# Editing a minibinder against a salmon louse death domain protein

The target was the death domain-containing protein from *Lepeophtheirus salmonis*.

Target sequence, possibly a single domain of the protein: MNEFNVEDLCLELTKKCVSWRRLGTMCDFSYACLDRLYGDCDNDDAIMIHKILVRWILCRDKEATYFALKKILEELGQDASIVFESWMSRNLALT

Starting binder sequence: SLAEEAQEKLFEIAAEDISLKEKKKKAKELVKEIKKSGYEELGKDIAAEASMAFQRIKLKEAAQ

Folding the sequences together gives this model.
Amino acid sequence: MNEFNVEDLCLELTKKCVSWRRLGTMCDFSYACLDRLYGDCDNDDAIMIHKILVRWILCRDKEATYFALKKILEELGQDASIVFESWMSRNLALT
Amino acid sequence: SLAEEAQEKLFEIAAEDISLKEKKKKAKELVKEIKKSGYEELGKDIAAEASMAFQRIKLKEAAQ
Repeated sequence: MNEFNVEDLCLELTKKCVSWRRLGTMCDFSYACLDRLYGDCDNDDAIMIHKILVRWILCRDKEATYFALKKILEELGQDASIVFESWMSRNLALT
Repeated sequence: SLAEEAQEKLFEIAAEDISLKEKKKKAKELVKEIKKSGYEELGKDIAAEASMAFQRIKLKEAAQ
């Protein structure tokens, strides 16, 4: 039974060329925070996307909901939104 | 609303002092009841929210 895995989602978003700068801004991180975080990512966009999402989930806690993430990805573009919904549908362990 | 009630029940499950395995079992029962009542799309939405809540729990544990 598959389980939600932020790492796998981040790989799928990277395949669709989701911008970590736009994602970070939509997650309400400052440019300074994003620049510092990217300095640790060795030009790997998937690692950067993963760090942004993990930090967002931990910072927002209960507010880091599926619907909140869905709205963020919808604002990034249709490809990001479709990837997320398809991936969640395939990986819902509760169905 | 029905959706707000379902979300609240899920967050109560996530906040209970029980194992993650028991939380998953209770969330599965909640989703099943929602779908049995005829609300298939709401049930899918609550399953997605449960997956996010359980990932949050795992990430918090890993951060300690």

All structures and outcomes below were predicted by a model, and none was checked by experiment.

## The binding face of helix 3

Round 1 tried Q55→P in binder helix 3, and it scored far below the starting design. The glutamine had rested against target F4 and V6, whereas the proline variant could not be placed reliably on the target. Proline lacks the backbone NH that a helix uses for hydrogen bonding, so it probably distorted the helix that carried most of the interface.

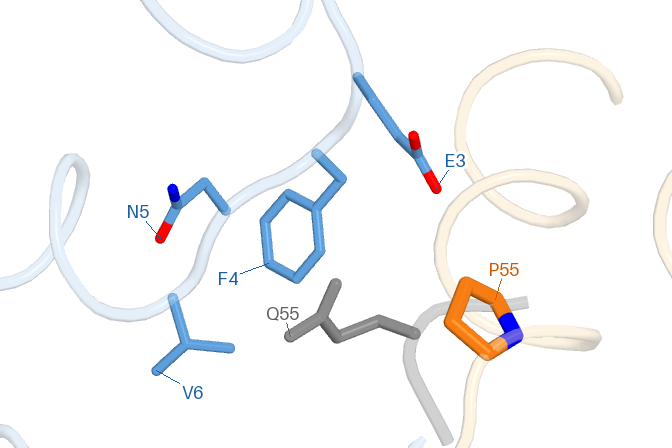
Q55→P, with the variant laid onto the earlier pose, showing the old side chain in gray, the new one in orange, and target E3, F4, N5 and V6 in blue. Throughout, dashed lines are the polar contacts of just the one model drawn; a bond that most other predictions lack is treated as absent in the text.

In round 2, A47→M, earlier in the same helix, was predicted to be neutral. Alanine had only grazed target L92, while the longer methionine lay against both L92 and M1. These contacts brought no evident gain, perhaps because a chain terminus is too mobile to offer much support, and the edit was not kept.

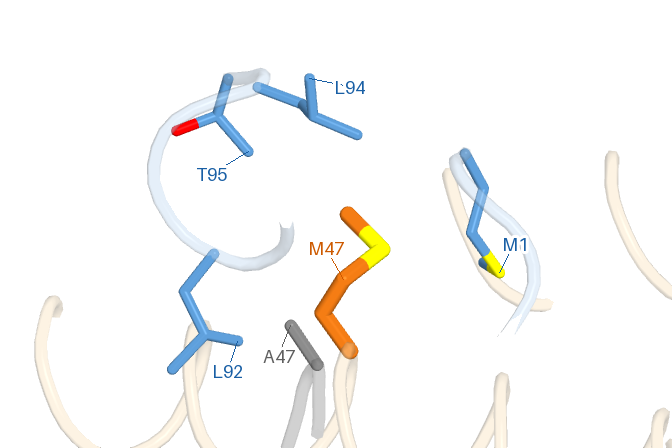
A47→M beside target M1, L92, L94 and T95.

Round 3, K60→E near the end of helix 3, was disfavored by the calculation. Lysine had formed a salt bridge with target D61, and glutamate put a negative charge beside that same carboxylate. Turning attraction into repulsion was the likely cost.

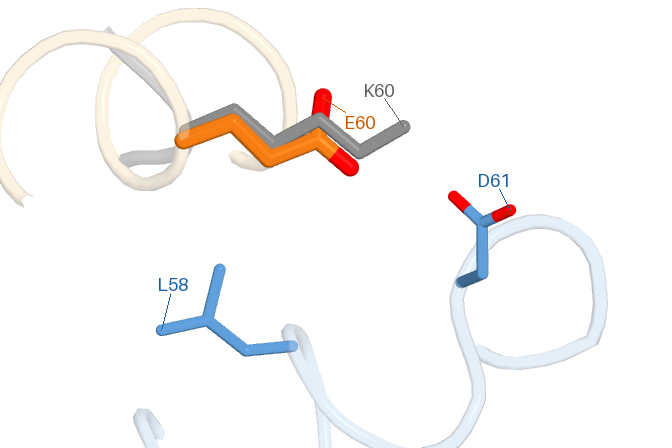
K60→E with target L58 and D61.

## The patch around target Y66

M52→E, in the middle of helix 3, was predicted to be deleterious in round 4. Methionine had nestled among target F4, I57, T65, Y66 and L69. The variant adopted a different pose, in which the glutamate formed salt bridges with target K51 and R55. The largely nonpolar pocket presumably could not accommodate a charge, and the new pairings did not make up for leaving it.

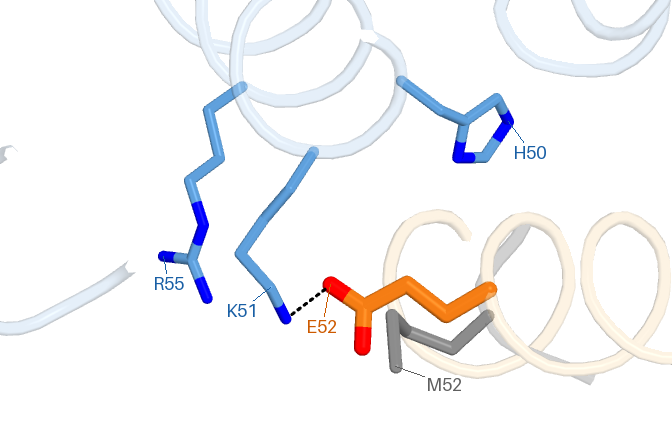
M52→E near target H50, K51 and R55, with the old binder laid onto the new pose.

The calculation strongly disfavored round 5's edit, E49→V, also in helix 3. Glutamate had lain along target T65 and Y66 and hydrogen-bonded to the backbone of Y66 and F67. With valine, no dependable binding arrangement emerged. A valine side chain cannot accept hydrogen bonds, which suggested that this polar anchor helped set the binder's position.

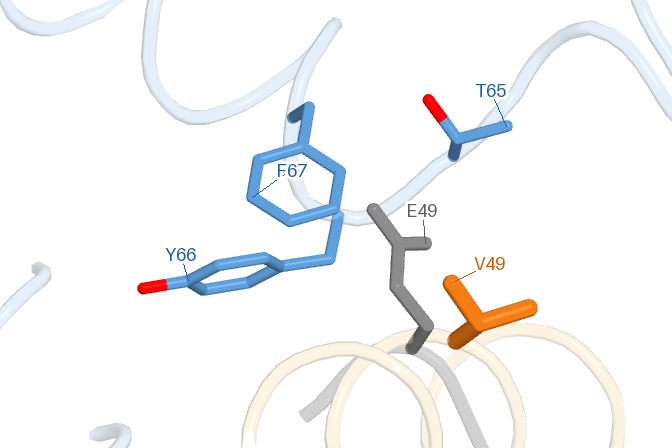
E49→V with target T65, Y66 and F67.

Round 6 made the neighboring edit A48→F, which scored about level with the starting design. Alanine had touched target Y66, and phenylalanine kept that contact while reaching target M88 and L92. There was evidently room for a ring, but no clear reward for it. The starting design remained the current lead.

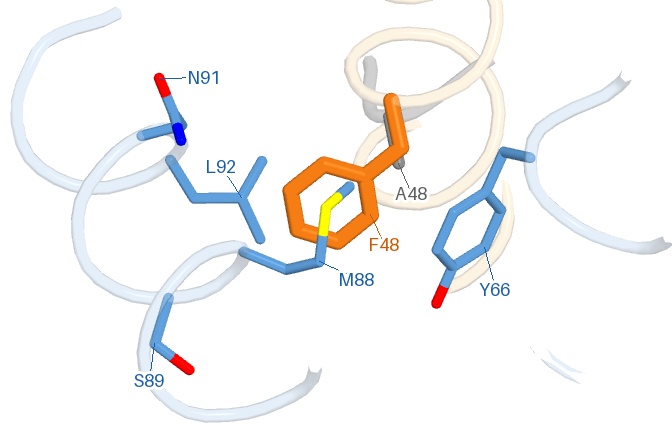
A48→F among target Y66, M88, S89, N91 and L92.

## The nonpolar surface from target F4 to M88

In round 7, Q55→I in helix 3 was predicted to be beneficial. Isoleucine leaned on target F4, where glutamine had met both F4 and V6. Elsewhere, binder A27 and V31 gained contact with target L94, and binder A48 with target M88. A nonpolar side chain that, unlike proline, left the helical backbone intact plausibly suited the aromatic ring, though the gain could also have come from the binder settling differently. The edit was carried forward in the new current lead.

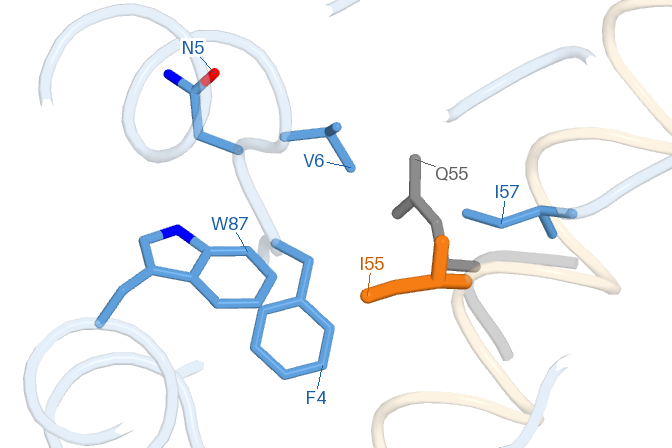
Q55→I with target F4, N5, V6, I57 and W87.

Round 8, A48→P, scored below the current lead. Proline retained alanine's contacts with target Y66 and M88 and added L92. Binder S51 also met target M88, binder K60 met target L58, and binder K58 hydrogen-bonded to the backbone of target E3, while binder A27 parted from target L94. The added contacts did not account for the result; strain from a proline within helix 3 may have outweighed them.

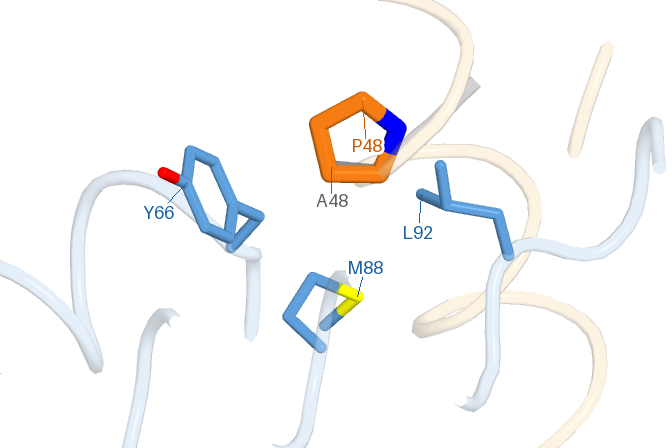
A48→P beside target Y66, M88 and L92.

In round 9, M52→T was predicted to be strongly deleterious. In the current lead, methionine reached target Y66, L69 and M88, but with threonine the model found no convincing placement for the binder. Short, polar and branched next to the backbone, threonine probably could not fill the space that the long, flexible methionine had occupied.

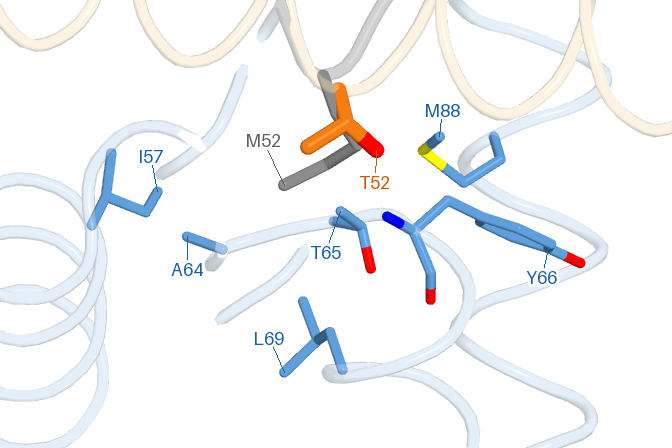
M52→T among target I57, A64, T65, Y66, L69 and M88.

The calculation disfavored A48→D in round 10. Aspartate touched target Y66 and M88, as alanine had, but other contacts gave way: binder V31 left target L94, binder M52 left target M88, and binder S51 lost its hydrogen bond to the backbone of target A93. A carboxylate is costly to strip of water against nonpolar groups, and aspartate is a poor helix former, so either property could have contributed.

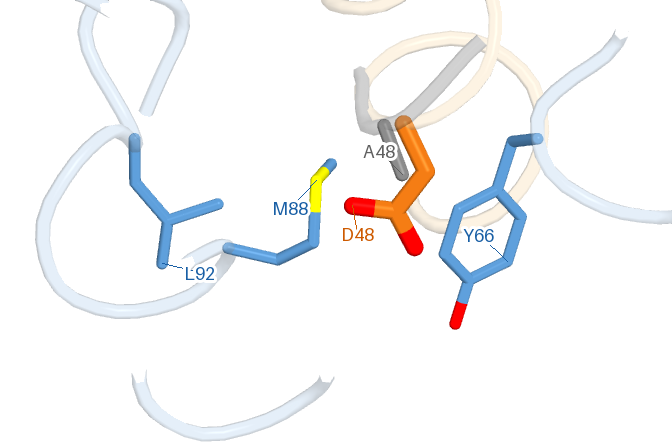
A48→D with target Y66, M88 and L92.

## The rim of the interface

Round 11 moved to binder helix 2 with K24→Y, which scored below the current lead. Lysine had only brushed target L94. Tyrosine instead settled against target M1, and binder F54 lost contact with target A93. The ring may have traded useful helix 3 packing for a less useful contact at the target's N-terminus.

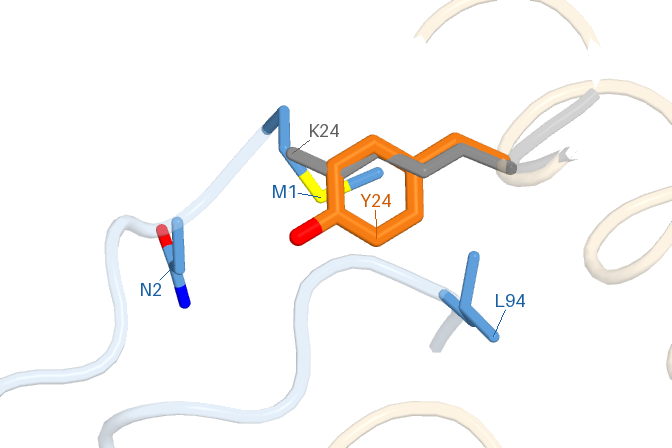
K24→Y near target M1, N2 and L94.

A63→M, at the tip of helix 3, was predicted to be neutral in round 12. Methionine turned alanine's glancing approach to target L58 into real packing. Helix ends often fray, which might explain why the contact counted for so little, and the edit was not retained.

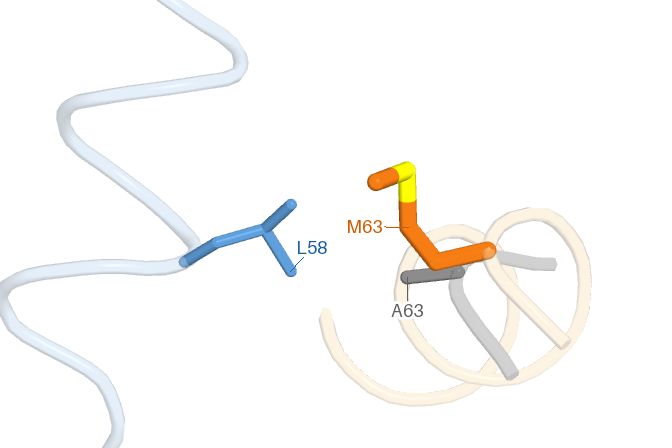
A63→M beside target L58.

## Target Y66 and the C-terminal segment

Round 13 tried A48→V in helix 3, and the calculation disfavored it. Valine kept alanine's contact with target Y66 but not with M88, and binder M52 drew away from target L69. Size alone seemed an unlikely cause, since phenylalanine had been tolerated here in the starting design. Branching next to the backbone more plausibly disturbed the helix or its fit.

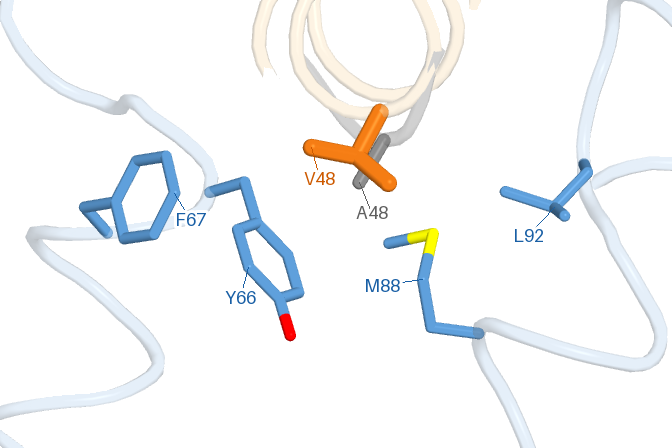
A48→V with target Y66, F67, M88 and L92.

In round 14, A48→E was predicted to be deleterious. Glutamate extended alanine's contacts with target Y66 and M88 to L92, but brought its charge near target E85. Binder S51 gained contact with target M88 while losing its hydrogen bond to the backbone of target A93, and binder A27 and V31 both separated from target L94. Glutamate generally suits helices, so repulsion and the nonpolar surroundings were the likelier causes.

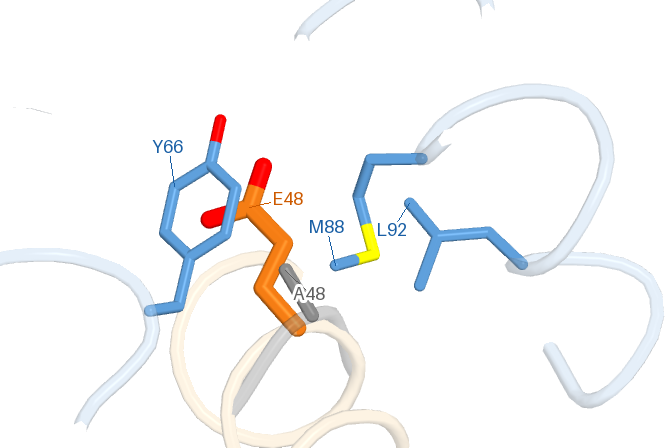
A48→E beside target Y66, M88 and L92.

Round 15's edit, A50→L in helix 3, scored far below the current lead. Alanine had scarcely reached target L94, whereas leucine sat against it, and binder K58 gained a hydrogen bond to the backbone of target E3. Nothing in these contacts explained so large a drop.

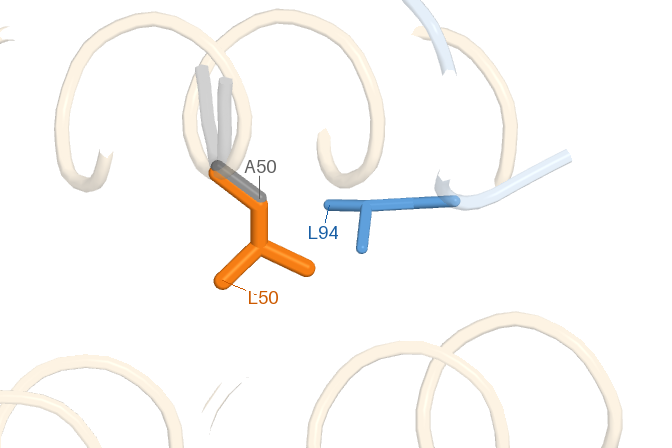
A50→L with target L94.

M52→S was strongly disfavored by the calculation in round 16. Methionine had bridged target Y66, L69 and M88, and the serine variant yielded no trustworthy model of the complex. Together with the glutamate and threonine results, this suggested that the pocket needed both length and nonpolar character.

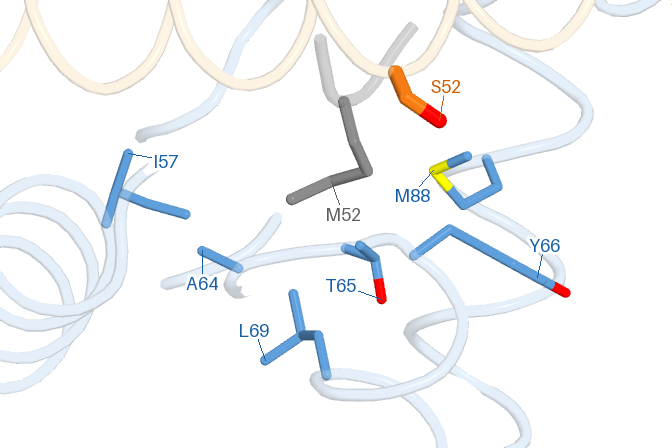
M52→S among target I57, A64, T65, Y66, L69 and M88.

Round 17, V31→I in helix 2, was neither favored nor disfavored. Valine had touched target L94, but isoleucine made no consistent contact with the target, and binder A27 also lost touch with L94. These helix 2 contacts therefore appeared dispensable. The current lead stayed unchanged.

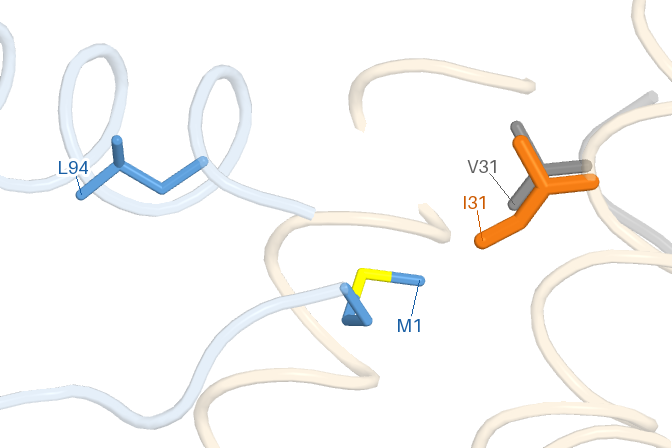
V31→I near target M1 and L94.

In round 18, S51→I in helix 3 scored far above the current lead and was kept. Serine had touched target F4 and hydrogen-bonded to the backbone of target A93. Isoleucine gave up that bond and fitted among target F4, M88, N91 and L92. Binder K28 gained contact with target T95 and binder I55 with target V6, while binder A27 and V31 left target L94 and binder F54 left target A93. Filling the mostly nonpolar space between the target's N-terminal loop and C-terminal helix was apparently worth much more than the lost interactions.

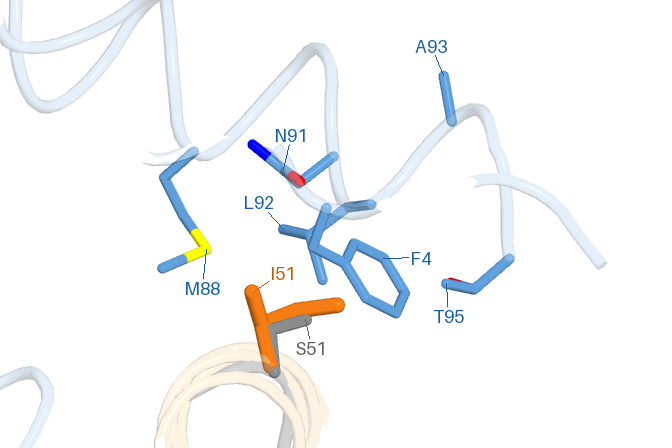
S51→I among target F4, M88, N91, L92, A93 and T95.

## The interface as a whole

The best design carried S51→I/Q55→I. It scored far above the starting design, and its interface was predicted with confidence.

Final binder sequence: SLAEEAQEKLFEIAAEDISLKEKKKKAKELVKEIKKSGYEELGKDIAAEAIMAFIRIKLKEAAQ

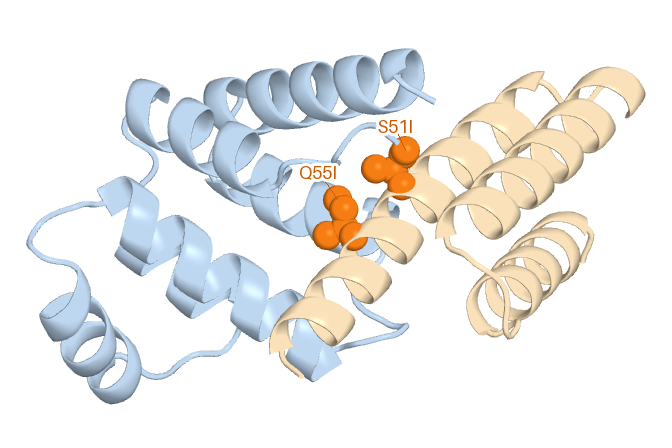
The whole final complex, with the target in pale blue, the binder in pale orange, and the side chains changed by S51→I/Q55→I as orange spheres.

The predictions favored a binder that presented a nonpolar stripe along helix 3. At its center, binder M52 reached target T65, Y66, L69 and M88, and every charged or short polar replacement tried was disfavored. Isoleucine was preferred to the original polar residue both at binder position 51, between target F4 and the C-terminal helix, and at position 55, against target F4, V6 and W87. Binder F54, on target F4, and binder L59, on target V54, I57 and L58, extended the stripe, although neither was edited.

Beside the stripe, the calculation favored matched polar groups: a hydrogen-bond acceptor at binder E49 for the backbone of target Y66 and F67, and a positive charge at binder K60 for target D61. Binder R56 hydrogen-bonded to the backbone of target D61 and A64, but its importance went untested. At binder position 48, alanine was sufficient and phenylalanine was tolerated in the starting design.

The predictions argued against proline at binder positions 48 and 55, acidic residues at 48, 52 and 60, valine at 48 and 49, leucine at 50 and tyrosine at 24. Larger nonpolar side chains at the peripheral positions 31, 47 and 63 made little difference. Added nonpolar surface was favored where it replaced a polar side chain facing the patch around target F4, with the methionine and the polar anchors left in place.